Scientist: The target is a bacterial haloalkane dehalogenase, possibly just one domain: MDVLRTPYERFTDLPGFPFDPHYVEVGGLRMHYLDEGPAGGDVVLLLHGEPSWSYLYRTMIPVLVDAGLRAVAIDLVGFGRSDKPADRADYTYQAHVDWTWGAVAALGLADITLVCQD

The starting nanobody, numbered sequentially, is: QVQLVESGGGLVQAGGSLRLSCVVSGSTFSSNVYGWYRQAPGKQRELVAAILDESGTFYVDSVKGRFTISKDNAKKTVYLQMNSLKPEDTADYFCNLRPADDPNKGVWGQGTQVTVSS

The predicted pose of the binder on its target:
């Protein structure tokens, strides 16, 4: 599988996006996520849709953190700071389900409240 | 100057419904998060629901399934539809806006009182 990785300098100086990057490996791919707020806080998982990435949630994250919640936002494979398989055939609905919930499992997230685009 | 004016509060019997409105006036930003908060006597102000300009929504567990946050961009109004009201929902309700440019900065309304009798 050919995998593309966007150079980090493409992500510097983004307005209103002060969050530290975090990464997890799922099926040989590096997935980016944000993890803000108290470690013991109830988990809110923020999932973007096409064509966005975790930047979408930059205004929601502080609201959740100020409420004492742990905000976790994942970049789907192929988006934002996550690895990008070069072949379109590698992107199936089931692959996205497996990658994304693989990341959730790898992070040990439980009792999740989900926020989705539309 | 951005200003927020809440309305729609009042007295209602348990099991009843109210719709709160928050009218936004002045210059707004292209991307914002809007929140409804409440403060019961002797308690800290707490988040109830939040909505992104891009339509992501969040609800705290105590109101999920009963309250609905929505926006009407043409009217510059954010709503909170409150159904199946309980005496525990009695509080001052406040609207909040956080702009994309500085999500840690917020604008508050003056609040609207909701009283739910048993």

All structures and binding effects here are computed predictions rather than measurements.

What does V33K in the binder's CDR1 do?

Colleague: It is predicted to weaken binding greatly. Valine rests against the target's helical T59, M60 and V63, whereas lysine leaves no reliable pose, probably because it would bury a charge on a mostly nonpolar surface.

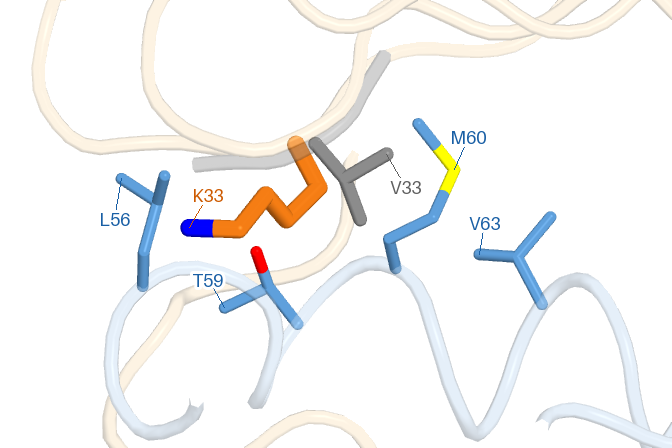
V33K on the baseline pose, with the old side chain gray, the new one orange and target L56, T59, M60 and V63 blue. Here and below, any dashes link polar atoms that lie close in one sampled model; the description keeps to bonds found in a majority of the models.

Scientist: And R98E in CDR3?

Colleague: That ranks far worse. Arginine lies against target V63 and forms a salt bridge with D66. With glutamate the binder cannot be placed confidently, plausibly because attraction to D66 becomes repulsion.

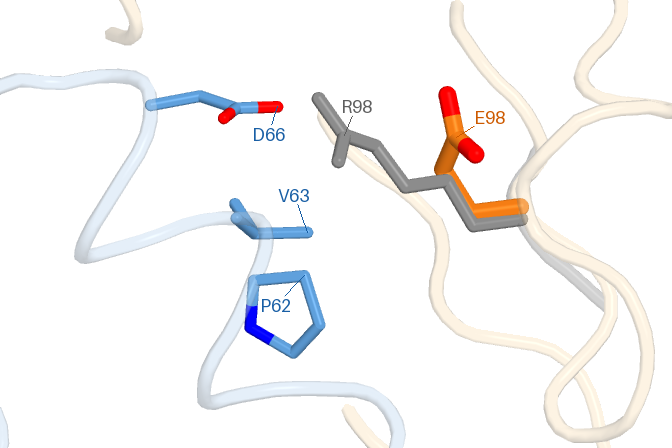
R98E on the baseline pose, beside target P62, V63 and D66.

Scientist: How about S31T in CDR1?

Colleague: It ranks about the same, so serine stays. Serine grazes target R58 and T59, and threonine only T59, so the added methyl seems to find little to hold.

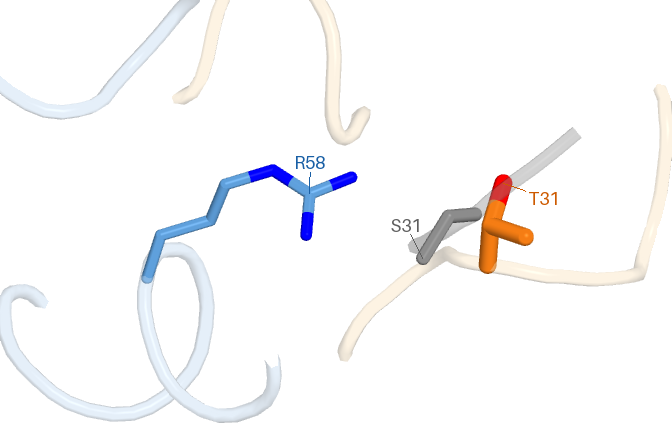
S31T near target R58.

Scientist: What happens with A50E in CDR2?

Colleague: The calculation strongly disfavors it. Alanine sits against target M60, and glutamate yields no convincing complex. A longer, charged side chain probably fits poorly against that methionine.

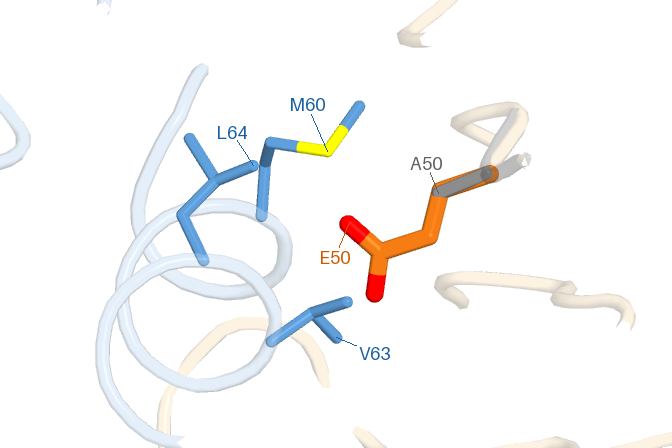
A50E on the baseline pose, with target M60, V63 and L64.

Scientist: And D101Y in CDR3?

Colleague: It is predicted to strengthen binding and joins the baseline. Neither residue contacts the target steadily, although binder P103 gains contact with target G16. The effect may be indirect, since the contacts at position 101 don't explain it.

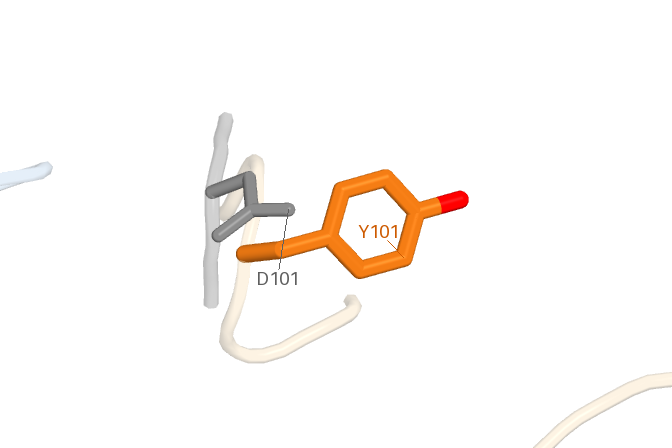
D101Y, with no target residue close enough to draw.

Scientist: What about L52K+S55G+F58Y, all in CDR2?

Colleague: This design is far inferior by the score and has no dependable pose. In the baseline, binder L52 meets target L56 and Y57, binder S55 meets target Q117, and binder F58 nestles among target V44, L64, L69, T113 and V115. Adding polarity to greasy contacts may hurt, but the mutations' effects can't be separated.

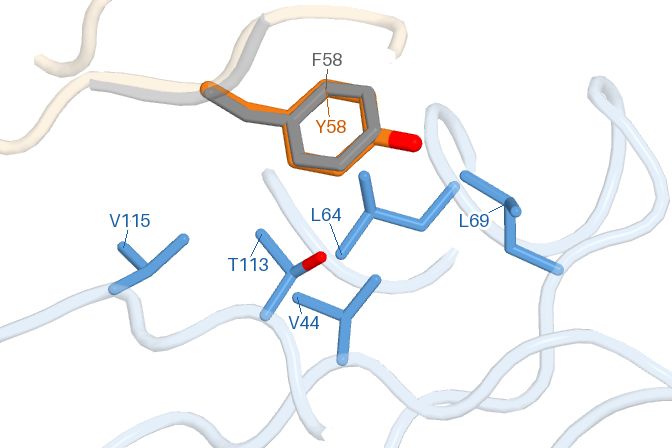
F58Y on the baseline pose, among target V44, L64, L69, T113 and V115.

Scientist: How does A50V+R98S+P103D, spanning CDR2 and CDR3, fare?

Colleague: It ranks much worse. Valine keeps alanine's contact with target M60. Serine gives up arginine's salt bridge to target D66 and packing against P62 and V63, merely brushing T59 and V63. Aspartate loses proline's contacts with target G16 and T59. The CDR3 losses are a likely cause, though none is isolated.

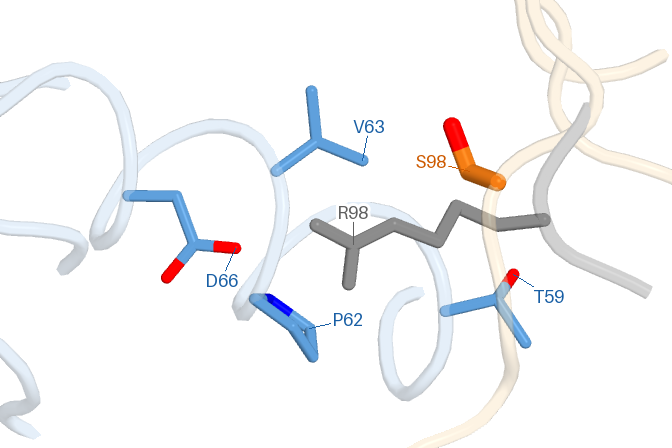
R98S with target T59, P62, V63 and D66.

Scientist: What does G56I in CDR2 do?

Colleague: It is predicted to boost binding and is carried forward. Glycine only skims target M60, V115 and C116, while isoleucine presses against L56, Y57 and Q117. It apparently covers surface that glycine leaves bare.

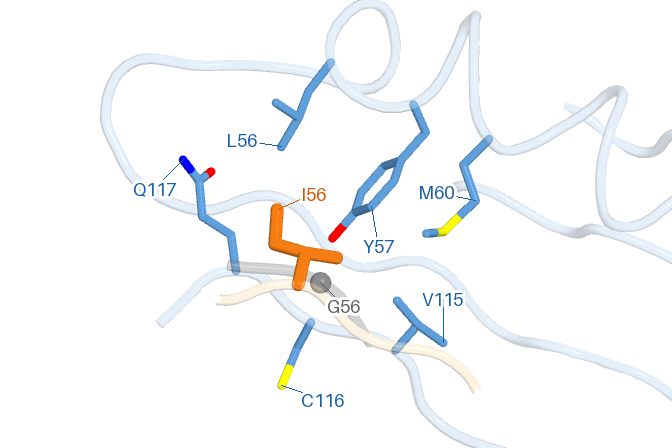
G56I with target L56, Y57, M60, V115, C116 and Q117.

Scientist: And I51G in the same loop?

Colleague: It is heavily disfavored. Isoleucine hardly reaches target M60, yet glycine leaves the pose uncertain. That contact explains little, so isoleucine may instead support the nanobody's own fold.

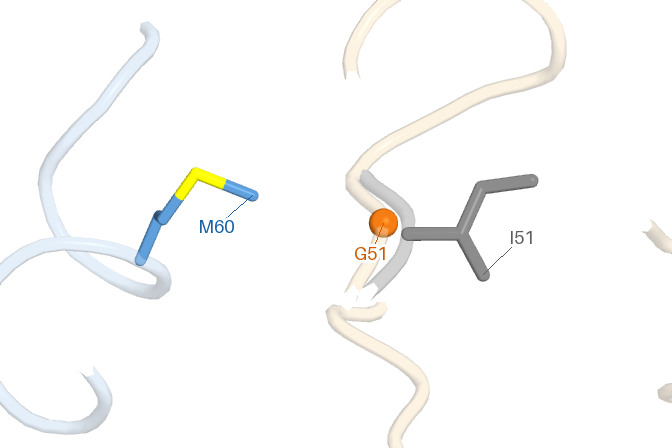
I51G on the baseline pose, near target M60.

Scientist: What about P99L in CDR3?

Colleague: Predicted binding is essentially unchanged, and proline stays. Both residues only graze target T59, so leucine seems to add no useful packing.

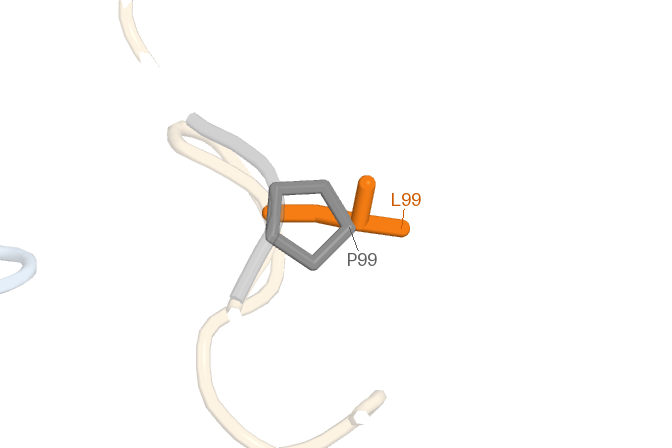
P99L, with no target residue within drawing range.

Scientist: And V33I+D53F+F58Y, across CDR1 and CDR2?

Colleague: Together they are predicted to diminish binding sharply. In the baseline, binder V33 covers target T59, M60 and V63, binder D53 brushes target L56, and binder F58 occupies its nonpolar patch. No trustworthy pose remains. Crowding or a buried tyrosine hydroxyl could be responsible.

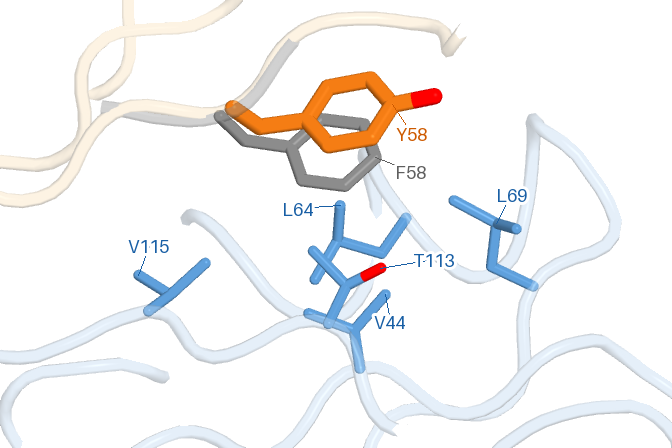
F58Y on the baseline pose, facing target V44, L64, L69, T113 and V115.

Scientist: What does I56V do in CDR2?

Colleague: It ranks worse, so isoleucine stays. Valine keeps target Y57 and Q117 but loses L56, suggesting that isoleucine's extra carbon supplies useful reach.

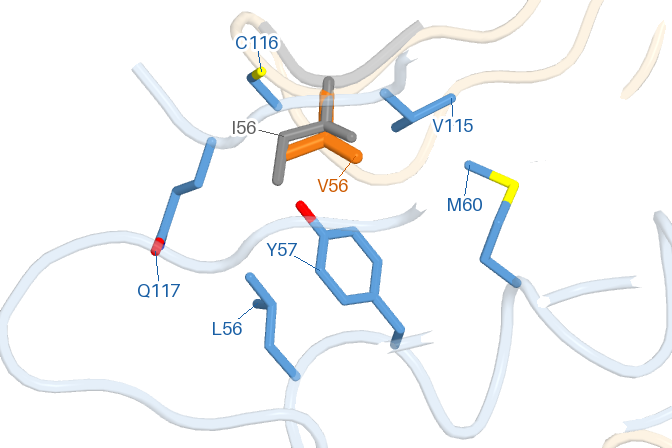
I56V beside target L56, Y57 and Q117.

Scientist: How about V33F+I56T+F58L, in CDR1 and CDR2?

Colleague: That is far inferior by the score, with no credible pose. Phenylalanine may crowd target T59, M60 and V63, threonine offers target L56 and Y57 less nonpolar surface, and leucine may underfill the patch around target L64. Their separate contributions are unknown.

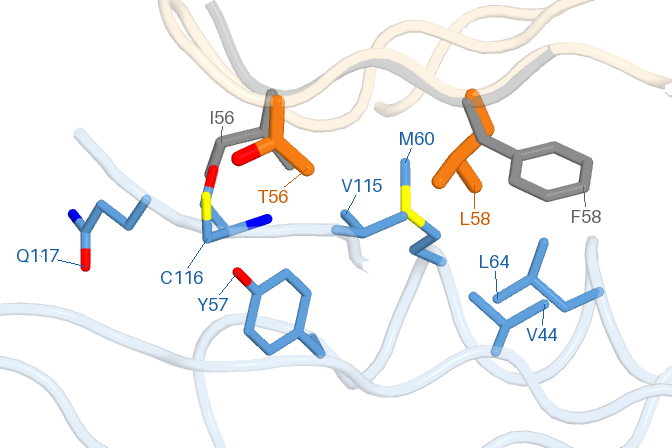
F58L and I56T on the baseline pose, with target V44, Y57, M60, L64, V115 and Q117.

Scientist: What about V33L+D53E+P99F, one in each CDR?

Colleague: The calculation favors it, and it becomes the baseline. Leucine retains target T59, M60 and V63, glutamate settles against target L56 where aspartate only brushes it, and phenylalanine, like proline, skims target T59. Elsewhere, target R58 gains a backbone hydrogen bond from binder A100 and packing from binder Y101 and P103, while binder L52 loses target M60. CDR3 may be better seated, but no single mutation can take the credit.

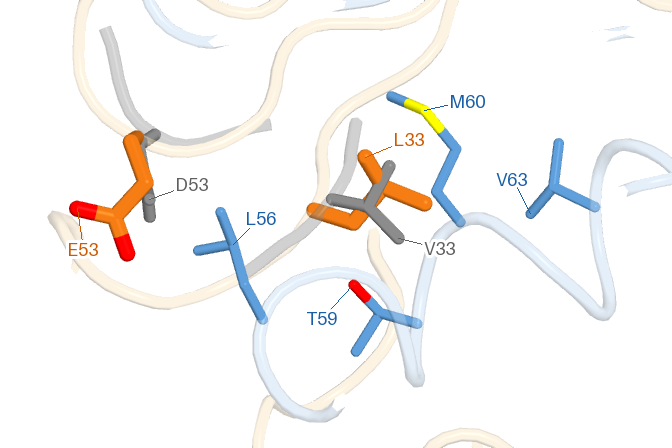
V33L and D53E with target L56, T59, M60 and V63.

Scientist: And E53K+S55E+P103N, in CDR2 and CDR3?

Colleague: This is predicted to weaken binding severely, and the binder's placement becomes uncertain. In the baseline, binder E53 rests on target L56, binder S55 grazes target D118, and binder P103 meets target G16, R58 and T59. Losing proline's rigidity or putting an acid near D118 might contribute.

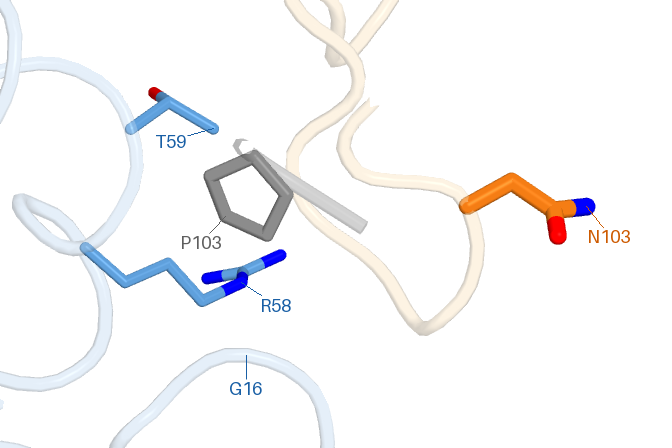
P103N on the baseline pose, with target G16, R58 and T59.

Scientist: What does Y101E in CDR3 do?

Colleague: It ranks about level, and tyrosine is retained. The ring now lies against target P15, Y55 and R58, whereas glutamate just skims P15. Those ring contacts appear dispensable, or something offsets their loss.

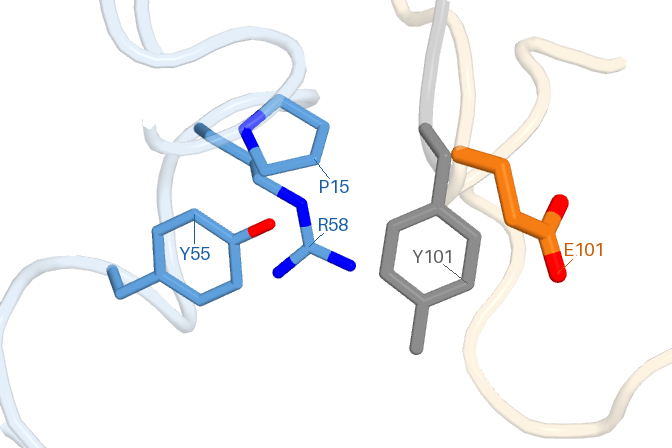
Y101E with target P15, Y55 and R58.

Scientist: And F58Y alone, in CDR2?

Colleague: It ranks far worse. The pose shifts, and the ring leaves target V44, L64, L69, T113 and V115 for D2 and A86, hydrogen bonding to D2. Binder Y101 also loses target P15 and R58. The nonpolar patch probably cannot accommodate a hydroxyl, which may also help explain the earlier designs containing F58Y.

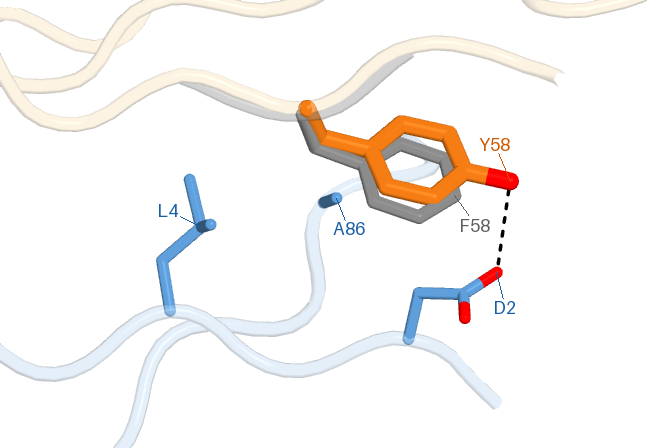
F58Y with the baseline binder laid onto the new pose, near target D2, L4 and A86.

Scientist: How does I56V+R98Q+A100M, in CDR2 and CDR3, fare?

Colleague: It is strongly disfavored and gives no reliable complex. Valine alone already loses target L56, and glutamine cannot reproduce arginine's salt bridge to target D66. Methionine might disturb alanine's backbone hydrogen bond to target R58, though its own effect is unresolved.

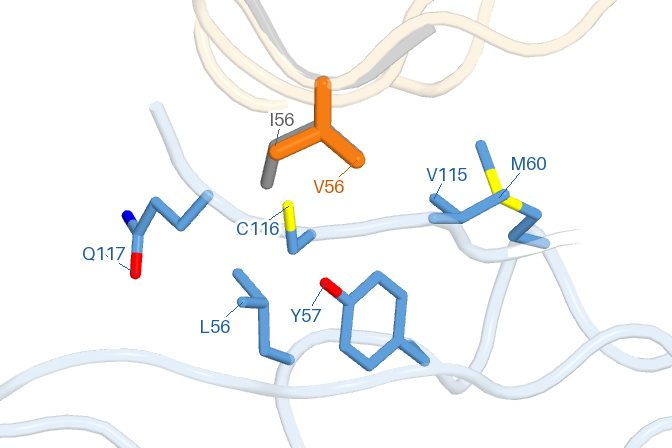
I56V on the baseline pose, near target L56, Y57 and Q117.

Scientist: Which design is best overall?

Colleague: The one carrying V33L+D53E+G56I+P99F+D101Y, which ranks far better than the start and has a confidently predicted interface: QVQLVESGGGLVQAGGSLRLSCVVSGSTFSSNLYGWYRQAPGKQRELVAAILEESITFYVDSVKGRFTISKDNAKKTVYLQMNSLKPEDTADYFCNLRFAYDPNKGVWGQGTQVTVSS

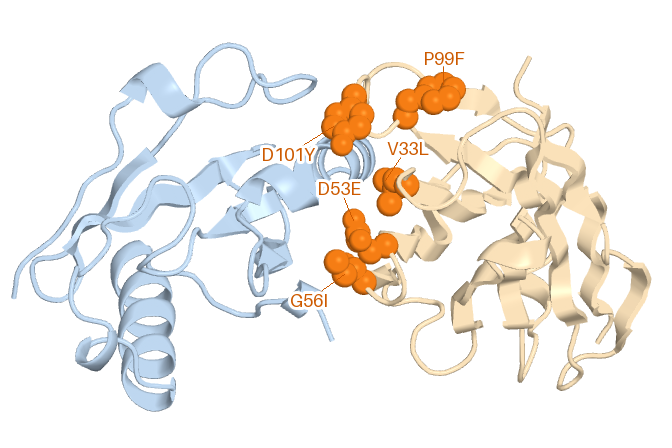
The final complex, with the target pale blue, the binder pale orange and side chains that differ from the start as orange spheres.

Scientist: So what does this target want from a binder?

Colleague: The predictions favor a closely fitted, largely nonpolar face. That means phenylalanine at binder position 58 for the patch around target L64 and V115, isoleucine at 56 to reach target L56, and an aliphatic residue at 33 against target T59, M60 and V63. Binder L47 in the framework adds packing on target V63 and A67, as binder L52 and E53 do on target L56.

In CDR3, they favor arginine at 98 to pair with target D66, and a loop that holds binder A100 and P103 against target R58. Binder positions 31 and 99 look more tolerant, as does 101 in the final design. The predictions argue against lysine at 33, glutamate at 50 or 98, glycine at 51, a shorter side chain at 56 and a hydroxyl on the ring at 58.